# A nanobody against the Ig-like domain of obscurin-like protein 1

The binder covered a patch of beta strands and adjoining loops on an Ig-like domain of human obscurin-like protein 1. The strands offered aromatic, aliphatic and polar side chains, while the loops were rich in acidic residues.

Target sequence: PPVRIIYPRDEVTLIAVTLECVVLMCELSREDAPVRWYKDGLEVEESEALVLERDGPRCRLVLPAAQPEDGGEFVCDAGDDSAFFTVTVT

Starting nanobody (VHH): QGQLVESGGGLVQPGGSLRLSCADAGDKFSRYPFAWYRQAPGKERELVARISDKGSTDYADFVKGRFTISRDNAKSTLYLQMNSLKPEDTAMYYCARGVGSADYYPYWGQGTRVTVSA

A model of the two together, with the target as the first chain:
Amino acid sequence: PPVRIIYPRDEVTLIAVTLECVVLMCELSREDAPVRWYKDGLEVEESEALVLERDGPRCRLVLPAAQPEDGGEFVCDAGDDSAFFTVTVT
Amino acid sequence: QGQLVESGGGLVQPGGSLRLSCADAGDKFSRYPFAWYRQAPGKERELVARISDKGSTDYADFVKGRFTISRDNAKSTLYLQMNSLKPEDTAMYYCARGVGSADYYPYWGQGTRVTVSA
């Protein structure tokens, strides 16, 4: 069966302050489904500034100390379904 | 994994028309941008047309008004209307699905062949 993102179902908008820890989270309908994270249409690369975490069906993208340039449009893509986030860092 | 399936390719005479279709089996069709690319034998894959989730379109210069990209969100189907076809349009045509606003398309169909010959 197709993989669904059971949370969030609607686009998420976040406004954060510089240096704030930002967490984007998706919960999938299956524990084993792979996801890819994108920022502004480009697949993200993990670094000390951007960490990807997985705990069963829960997938997280973490900005431990967000900078204004970290803002943008993020997508958690499971192939059959996607979750959309808009992040603004002020 | 969602699957993009192209159809509508074929053999046509110069000056003829074809309509390509791309069905997206995935969820959330209306939220994704899409594009058509083509690849002729011995050439690099090149953009033909793209359409945003909001319907905004952009075309490669070689199209010169001959092709029209469109989407039907109710049917989860992407289209490429190809008119005034020329032999140089002969190529494998691919549907591509993006995941955001950038010109980046991680998901591709298997393609449908278009052959334009006298």

All structures and outcomes were computed by structure prediction, and none was measured. Numbering runs sequentially along each chain and follows no antibody scheme.

In the starting model, the binder's CDR1 met target E11, D81, S82 and F84 through K28, R31 and Y32. Its CDR3 stretched from target Y38 and the D40–L42 turn to D77 and G79, and its N-terminal backbone hydrogen-bonded to target D80. This design was the first running best.

## Trial 1

G to K at position 26, K to H at position 28 and Y to M at position 104 gave what was predicted to be a worse binder.

Binder K28 had formed a salt bridge with target D81 and a hydrogen bond to the S82 backbone. Binder Y104 had rested against target Y38 and L42, while G26 only grazed target D80. The variant could not be placed reliably. Histidine, shorter than lysine and mostly neutral, may have lost the salt bridge, but no mutation was isolated. None was kept.

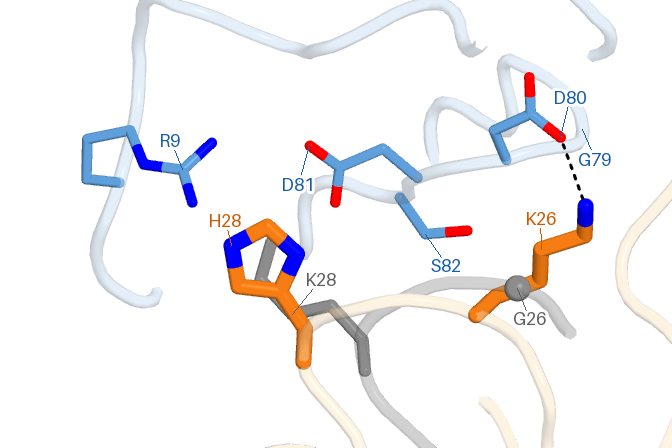
K to H at position 28 and G to K at position 26 near target R9, D80, D81 and S82, with old side chains gray, new ones orange and target residues blue. These views use one predicted model apiece and draw its polar contacts as dashes; the text counts only contacts that most of the models share.

## Trial 2

For Y to H at position 32 with R to L at position 97, the call was that predicted binding went down.

Binder Y32 had hydrogen-bonded to target S82 and lain against S82 and F84, and binder R97 had donated a hydrogen bond to the target's G79 backbone. Leucine's side chain cannot make that bond, and histidine has less reach than tyrosine. Either could have mattered, though no dependable structure emerged to tell them apart. The starting design stayed.

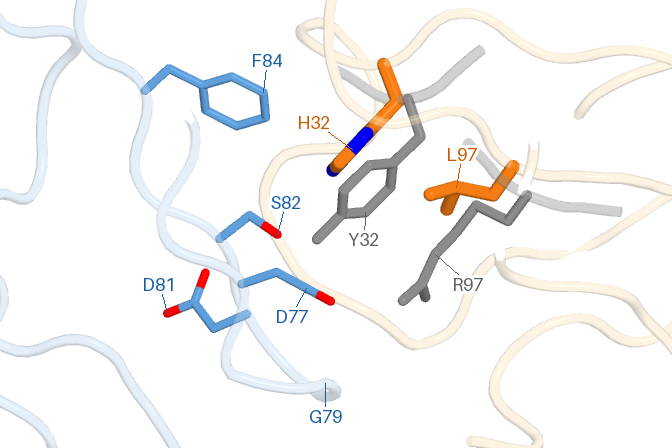
Y to H at position 32 and R to L at position 97, with target G79, S82 and F84.

## Trial 3

G to H at position 26, D to N at position 27 and Y to N at position 107 in the binder weakened modelled binding.

Binder D27 had sat near the like charge of target D81, and binder Y107 had leaned on target D77 and hydrogen-bonded to it. The new arrangement was uncertain. Any relief from neutralizing position 27 was perhaps outweighed by losing the tyrosine or adding bulk beside target D80. The mutations were dropped.

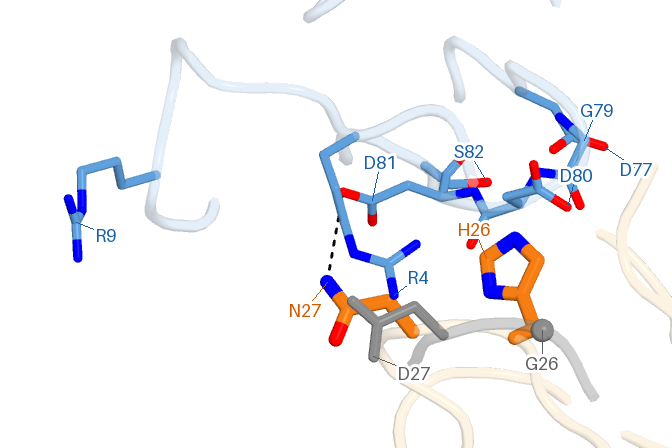
D to N at position 27 and G to H at position 26, with target R9, D80 and D81.

## Trial 4

Next to the running best, the variant with D to W at position 103, Y to E at position 104 and P to A at position 106 was predicted to bind about equally well.

Of these binder residues, only Y104 had made substantial contact: D103 had no consistent partner, and P106 just brushed target Y38. The variant's position was unresolved, so the contacts did not explain why such large changes came out even. The starting design remained the running best.

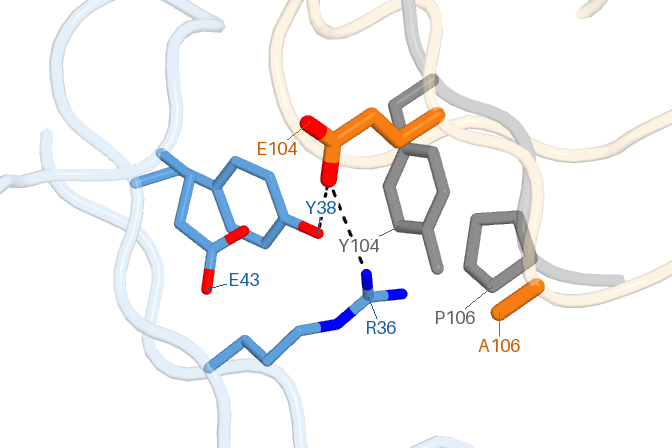
Y to E at position 104 and P to A at position 106 near target R36, Y38 and E43, with the old binder laid onto the new pose.

## Trial 5

With A to S at position 102, affinity for the target was expected to increase slightly.

Binder A102 had touched target G41 and L42 and shared a backbone hydrogen bond with D40. Serine gave up the D40 and L42 contacts, stayed against G41 and hydrogen-bonded to its backbone. A small polar residue plausibly suited the exposed backbone of this glycine turn. The mutation was carried forward.

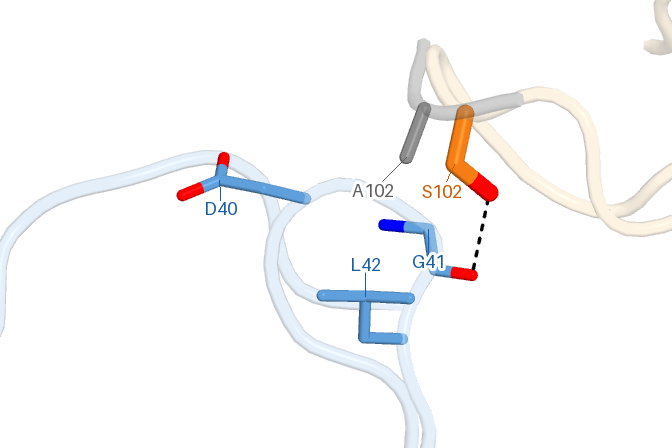
A to S at position 102, with target D40, G41 and L42.

## Trial 6

S to T at position 52 with S to A at position 102 was predicted to be a roughly neutral change.

Binder position 52 had no lasting target contact as either residue. The restored alanine lost the hydrogen bond to target G41 but touched L42 again. Elsewhere, binder D27 gained a salt bridge with target R9, and binder G2 a backbone hydrogen bond with target G79, which may have compensated. The running best kept S52 and S102.

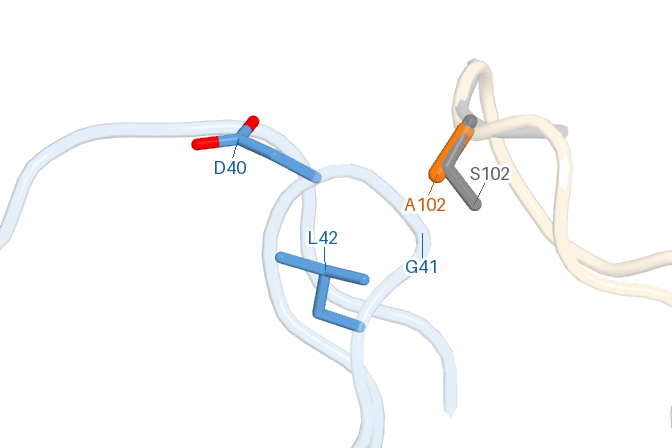
S to A at position 102, with target D40, G41 and L42.

## Trial 7

The call for Y to E at position 104 alone was that computed binding went slightly down.

The tyrosine had rested against target Y38; glutamate hydrogen-bonded to it instead, and the binder shifted. Binder R31 traded its salt bridge with target E11 for one with D10, and binder S102 left target G41. The small cost may have reflected this rearrangement as much as the missing ring. The mutation was not kept.

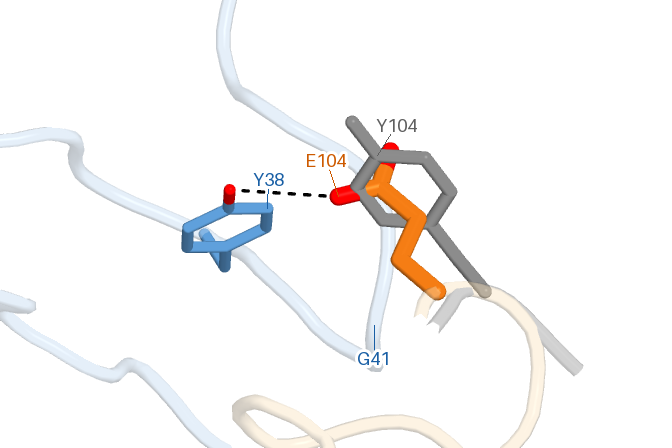
Y to E at position 104, with target Y38 and G41.

## Trial 8

D to S at position 53 and S to A at position 102 in the binder weakened predicted binding.

Binder D53 had no regular contact with the target, and the variant gave no trustworthy pose. Alanine at position 102 had made little difference earlier, so suspicion fell on position 53, perhaps through the shape of CDR2. The contacts could not confirm this, and both mutations were discarded.

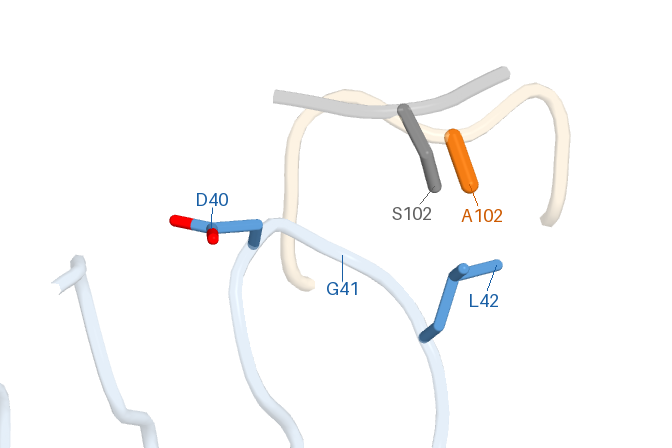
S to A at position 102 beside the target's D40, G41 and L42.

## Trial 9

Next to the running best, the variant with G to N at position 26 bound about equally well in the model.

Where glycine had hardly reached target D80, asparagine lay against it and hydrogen-bonded to the G79 and D80 backbone. Binder S101 also gained a hydrogen bond to target E73. However, binder R31 lost its salt bridge to target E11, and binder S102 its hydrogen bond to target G41. Gains and losses apparently cancelled, and G26 stayed.

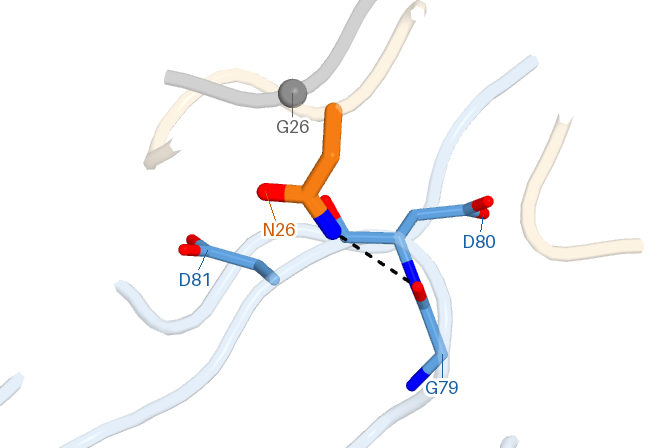
G to N at position 26, with target G79, D80 and D81.

## Trial 10

With R to D at position 31, V to L at position 99 and S to Y at position 101, affinity was expected to decrease sharply.

Binder R31 had formed salt bridges with target E11 and E73 and touched F84, so an aspartate there would probably be repelled. Binder V99 had fitted against target Y38 and D77, and S101 had skimmed target D40 and G41, where larger side chains might crowd. Without a reliable structure or single variants, the blame could not be divided. Nothing was carried forward.

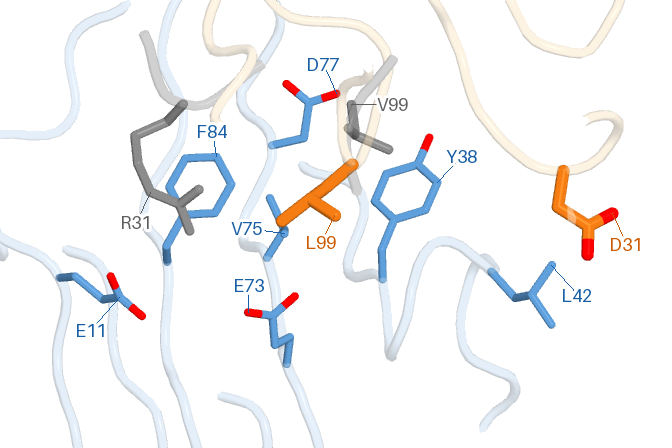
V to L at position 99 and R to D at position 31, with target E11, Y38, E73, D77 and F84.

## Trial 11

G to N at position 26, V to H at position 99 and S to Y at position 101 gave a far worse predicted binder.

The variant's placement was doubtful. Since the mutation at position 26 had been neutral alone, the other two were likelier causes. As in trial 10, binder positions 99 and 101 both grew, suggesting limited room near target Y38 and G41. The running best was unchanged.

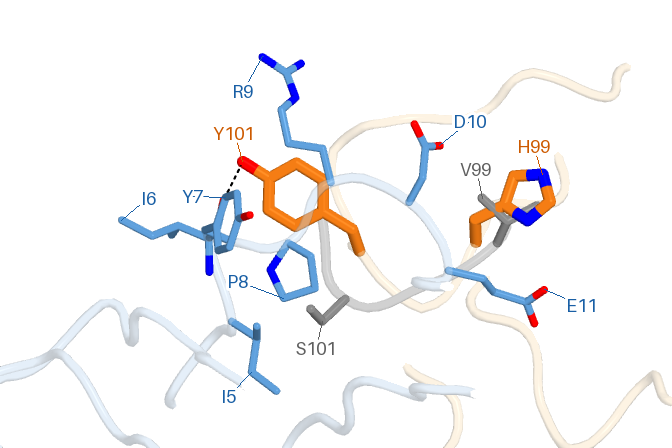
S to Y at position 101 and V to H at position 99 near target I5 through E11, with the old binder laid onto the new pose.

## Trial 12

For R to W at position 97, S to T at position 102 and Y to N at position 104, the call was that predicted binding fell steeply.

These binder residues had held the target's G79 backbone, G41 and Y38, respectively. No convincing pose replaced that arrangement. Both trials that removed R97 fared worse, consistent with a cation suiting this acidic region, though neither changed it alone. The mutations were set aside.

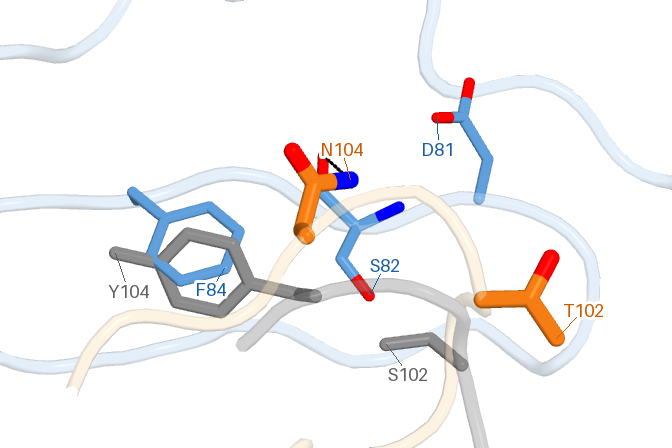
Y to N at position 104 and S to T at position 102 near target D81, S82 and F84, with the old binder laid onto the new pose.

## Trial 13

P to H at position 33, S to A at position 102 and Y to E at position 104 in the binder strengthened modelled binding.

Binder position 104 exchanged its contact with target Y38 for a salt bridge with R36, despite the nearby negative charge of target E43. Binder A102 let go of target G41, whose backbone now bonded to that of binder S101. Binder V99 reached target V75 and binder D27 paired with target R9, while binder Y32 and Y107 lost target F84 and D77, respectively.

Like the proline before it, H33 made no steady target contact. Because E104 alone had been slightly unfavorable, the gain seemed to depend on the combination, possibly through altered loop shapes. This variant became the running best.

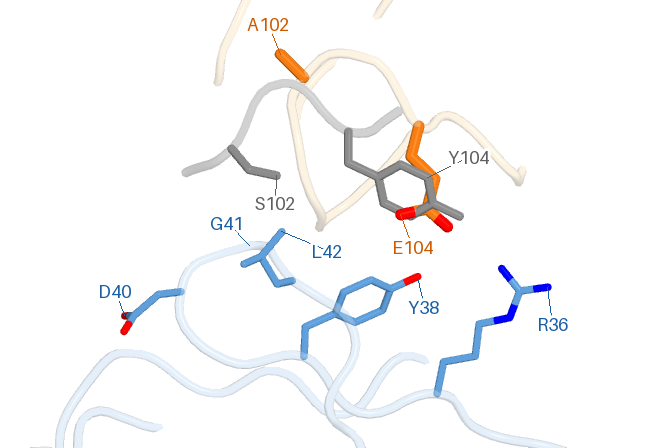
Y to E at position 104 and S to A at position 102, with target R36, Y38 and G41.

## Trial 14

Next to the running best, the variant with K to Q at position 28 was predicted to bind far worse.

Although close to the positive target R9, the lysine had paired with target D81, hydrogen-bonded to the S82 backbone and lain against F84. Glutamine can donate hydrogen bonds but has no charge, and the variant could not be positioned with confidence. Together with trial 1, this suggested that lysine's charge and reach mattered here. K28 was retained.

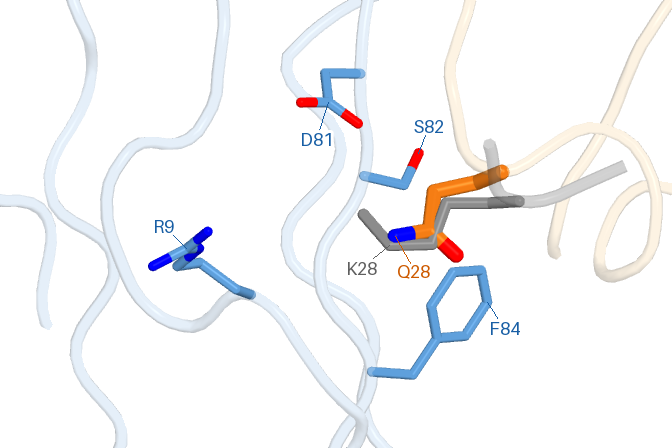
K to Q at position 28, with target R9, D81, S82 and F84.

## Trial 15

With S to D at position 52 and Y to F at position 105, affinity was expected to increase.

Neither binder position contacted the target consistently before or after, so the contacts did not explain the gain, and neither mutation could be credited alone. Both were carried forward.

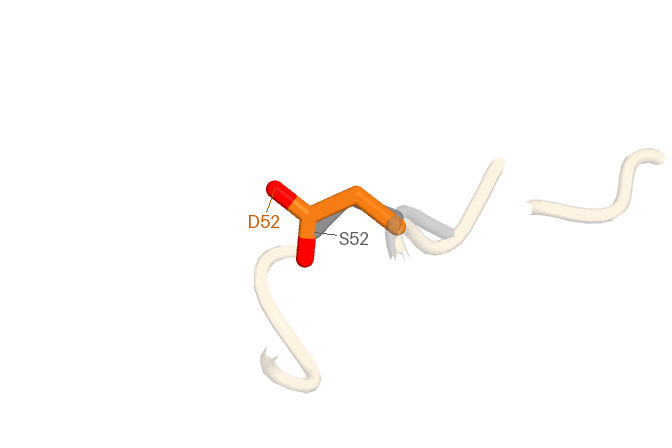
S to D at position 52, with no target residue close enough to be drawn.

## The overall best design

The design from trial 15 was the overall best, predicted to bind far better than the start, with a moderately confident interface. Its net mutations were P to H at position 33, S to D at position 52, Y to E at position 104 and Y to F at position 105.

Final sequence: QGQLVESGGGLVQPGGSLRLSCADAGDKFSRYHFAWYRQAPGKERELVARIDDKGSTDYADFVKGRFTISRDNAKSTLYLQMNSLKPEDTAMYYCARGVGSADEFPYWGQGTRVTVSA

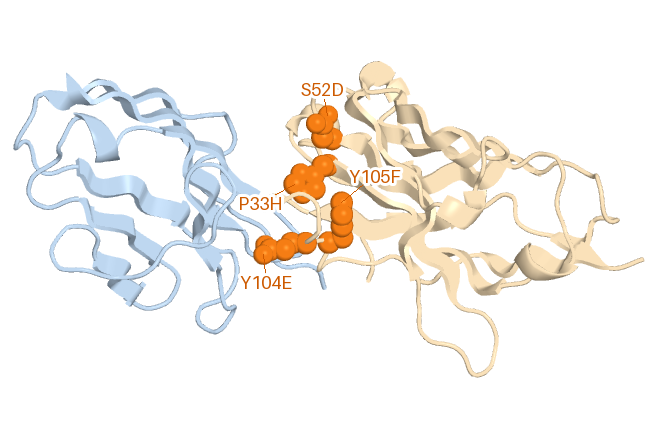
The whole final complex, with the target pale blue, the binder pale orange and side chains that differ from the start as orange spheres.

## What this target wanted from a binder

The predictions favored long, positive CDR1 side chains facing the target's acids: K28 at target D81, the best-supported requirement, and R31 at target E11 and E73, both also lying against target F84. Beside them, binder Y32 hydrogen-bonded to target S82, and the acidic binder D27 paired with target R9.

In CDR3, they favored R97 and Y107 as hydrogen-bonding partners for the target's G79–D80 loop, a compact hydrophobic V99 against target Y38, V75, D77 and F84, and a small S101 at the target's G41 backbone. Binder H33, D52, E104 and F105 were favored only in combinations, and none was among the final model's steady contacts.

The predictions argued against neutralizing binder K28 and, less directly, against making position 31 acidic, replacing R97 or enlarging positions 99 and 101 together.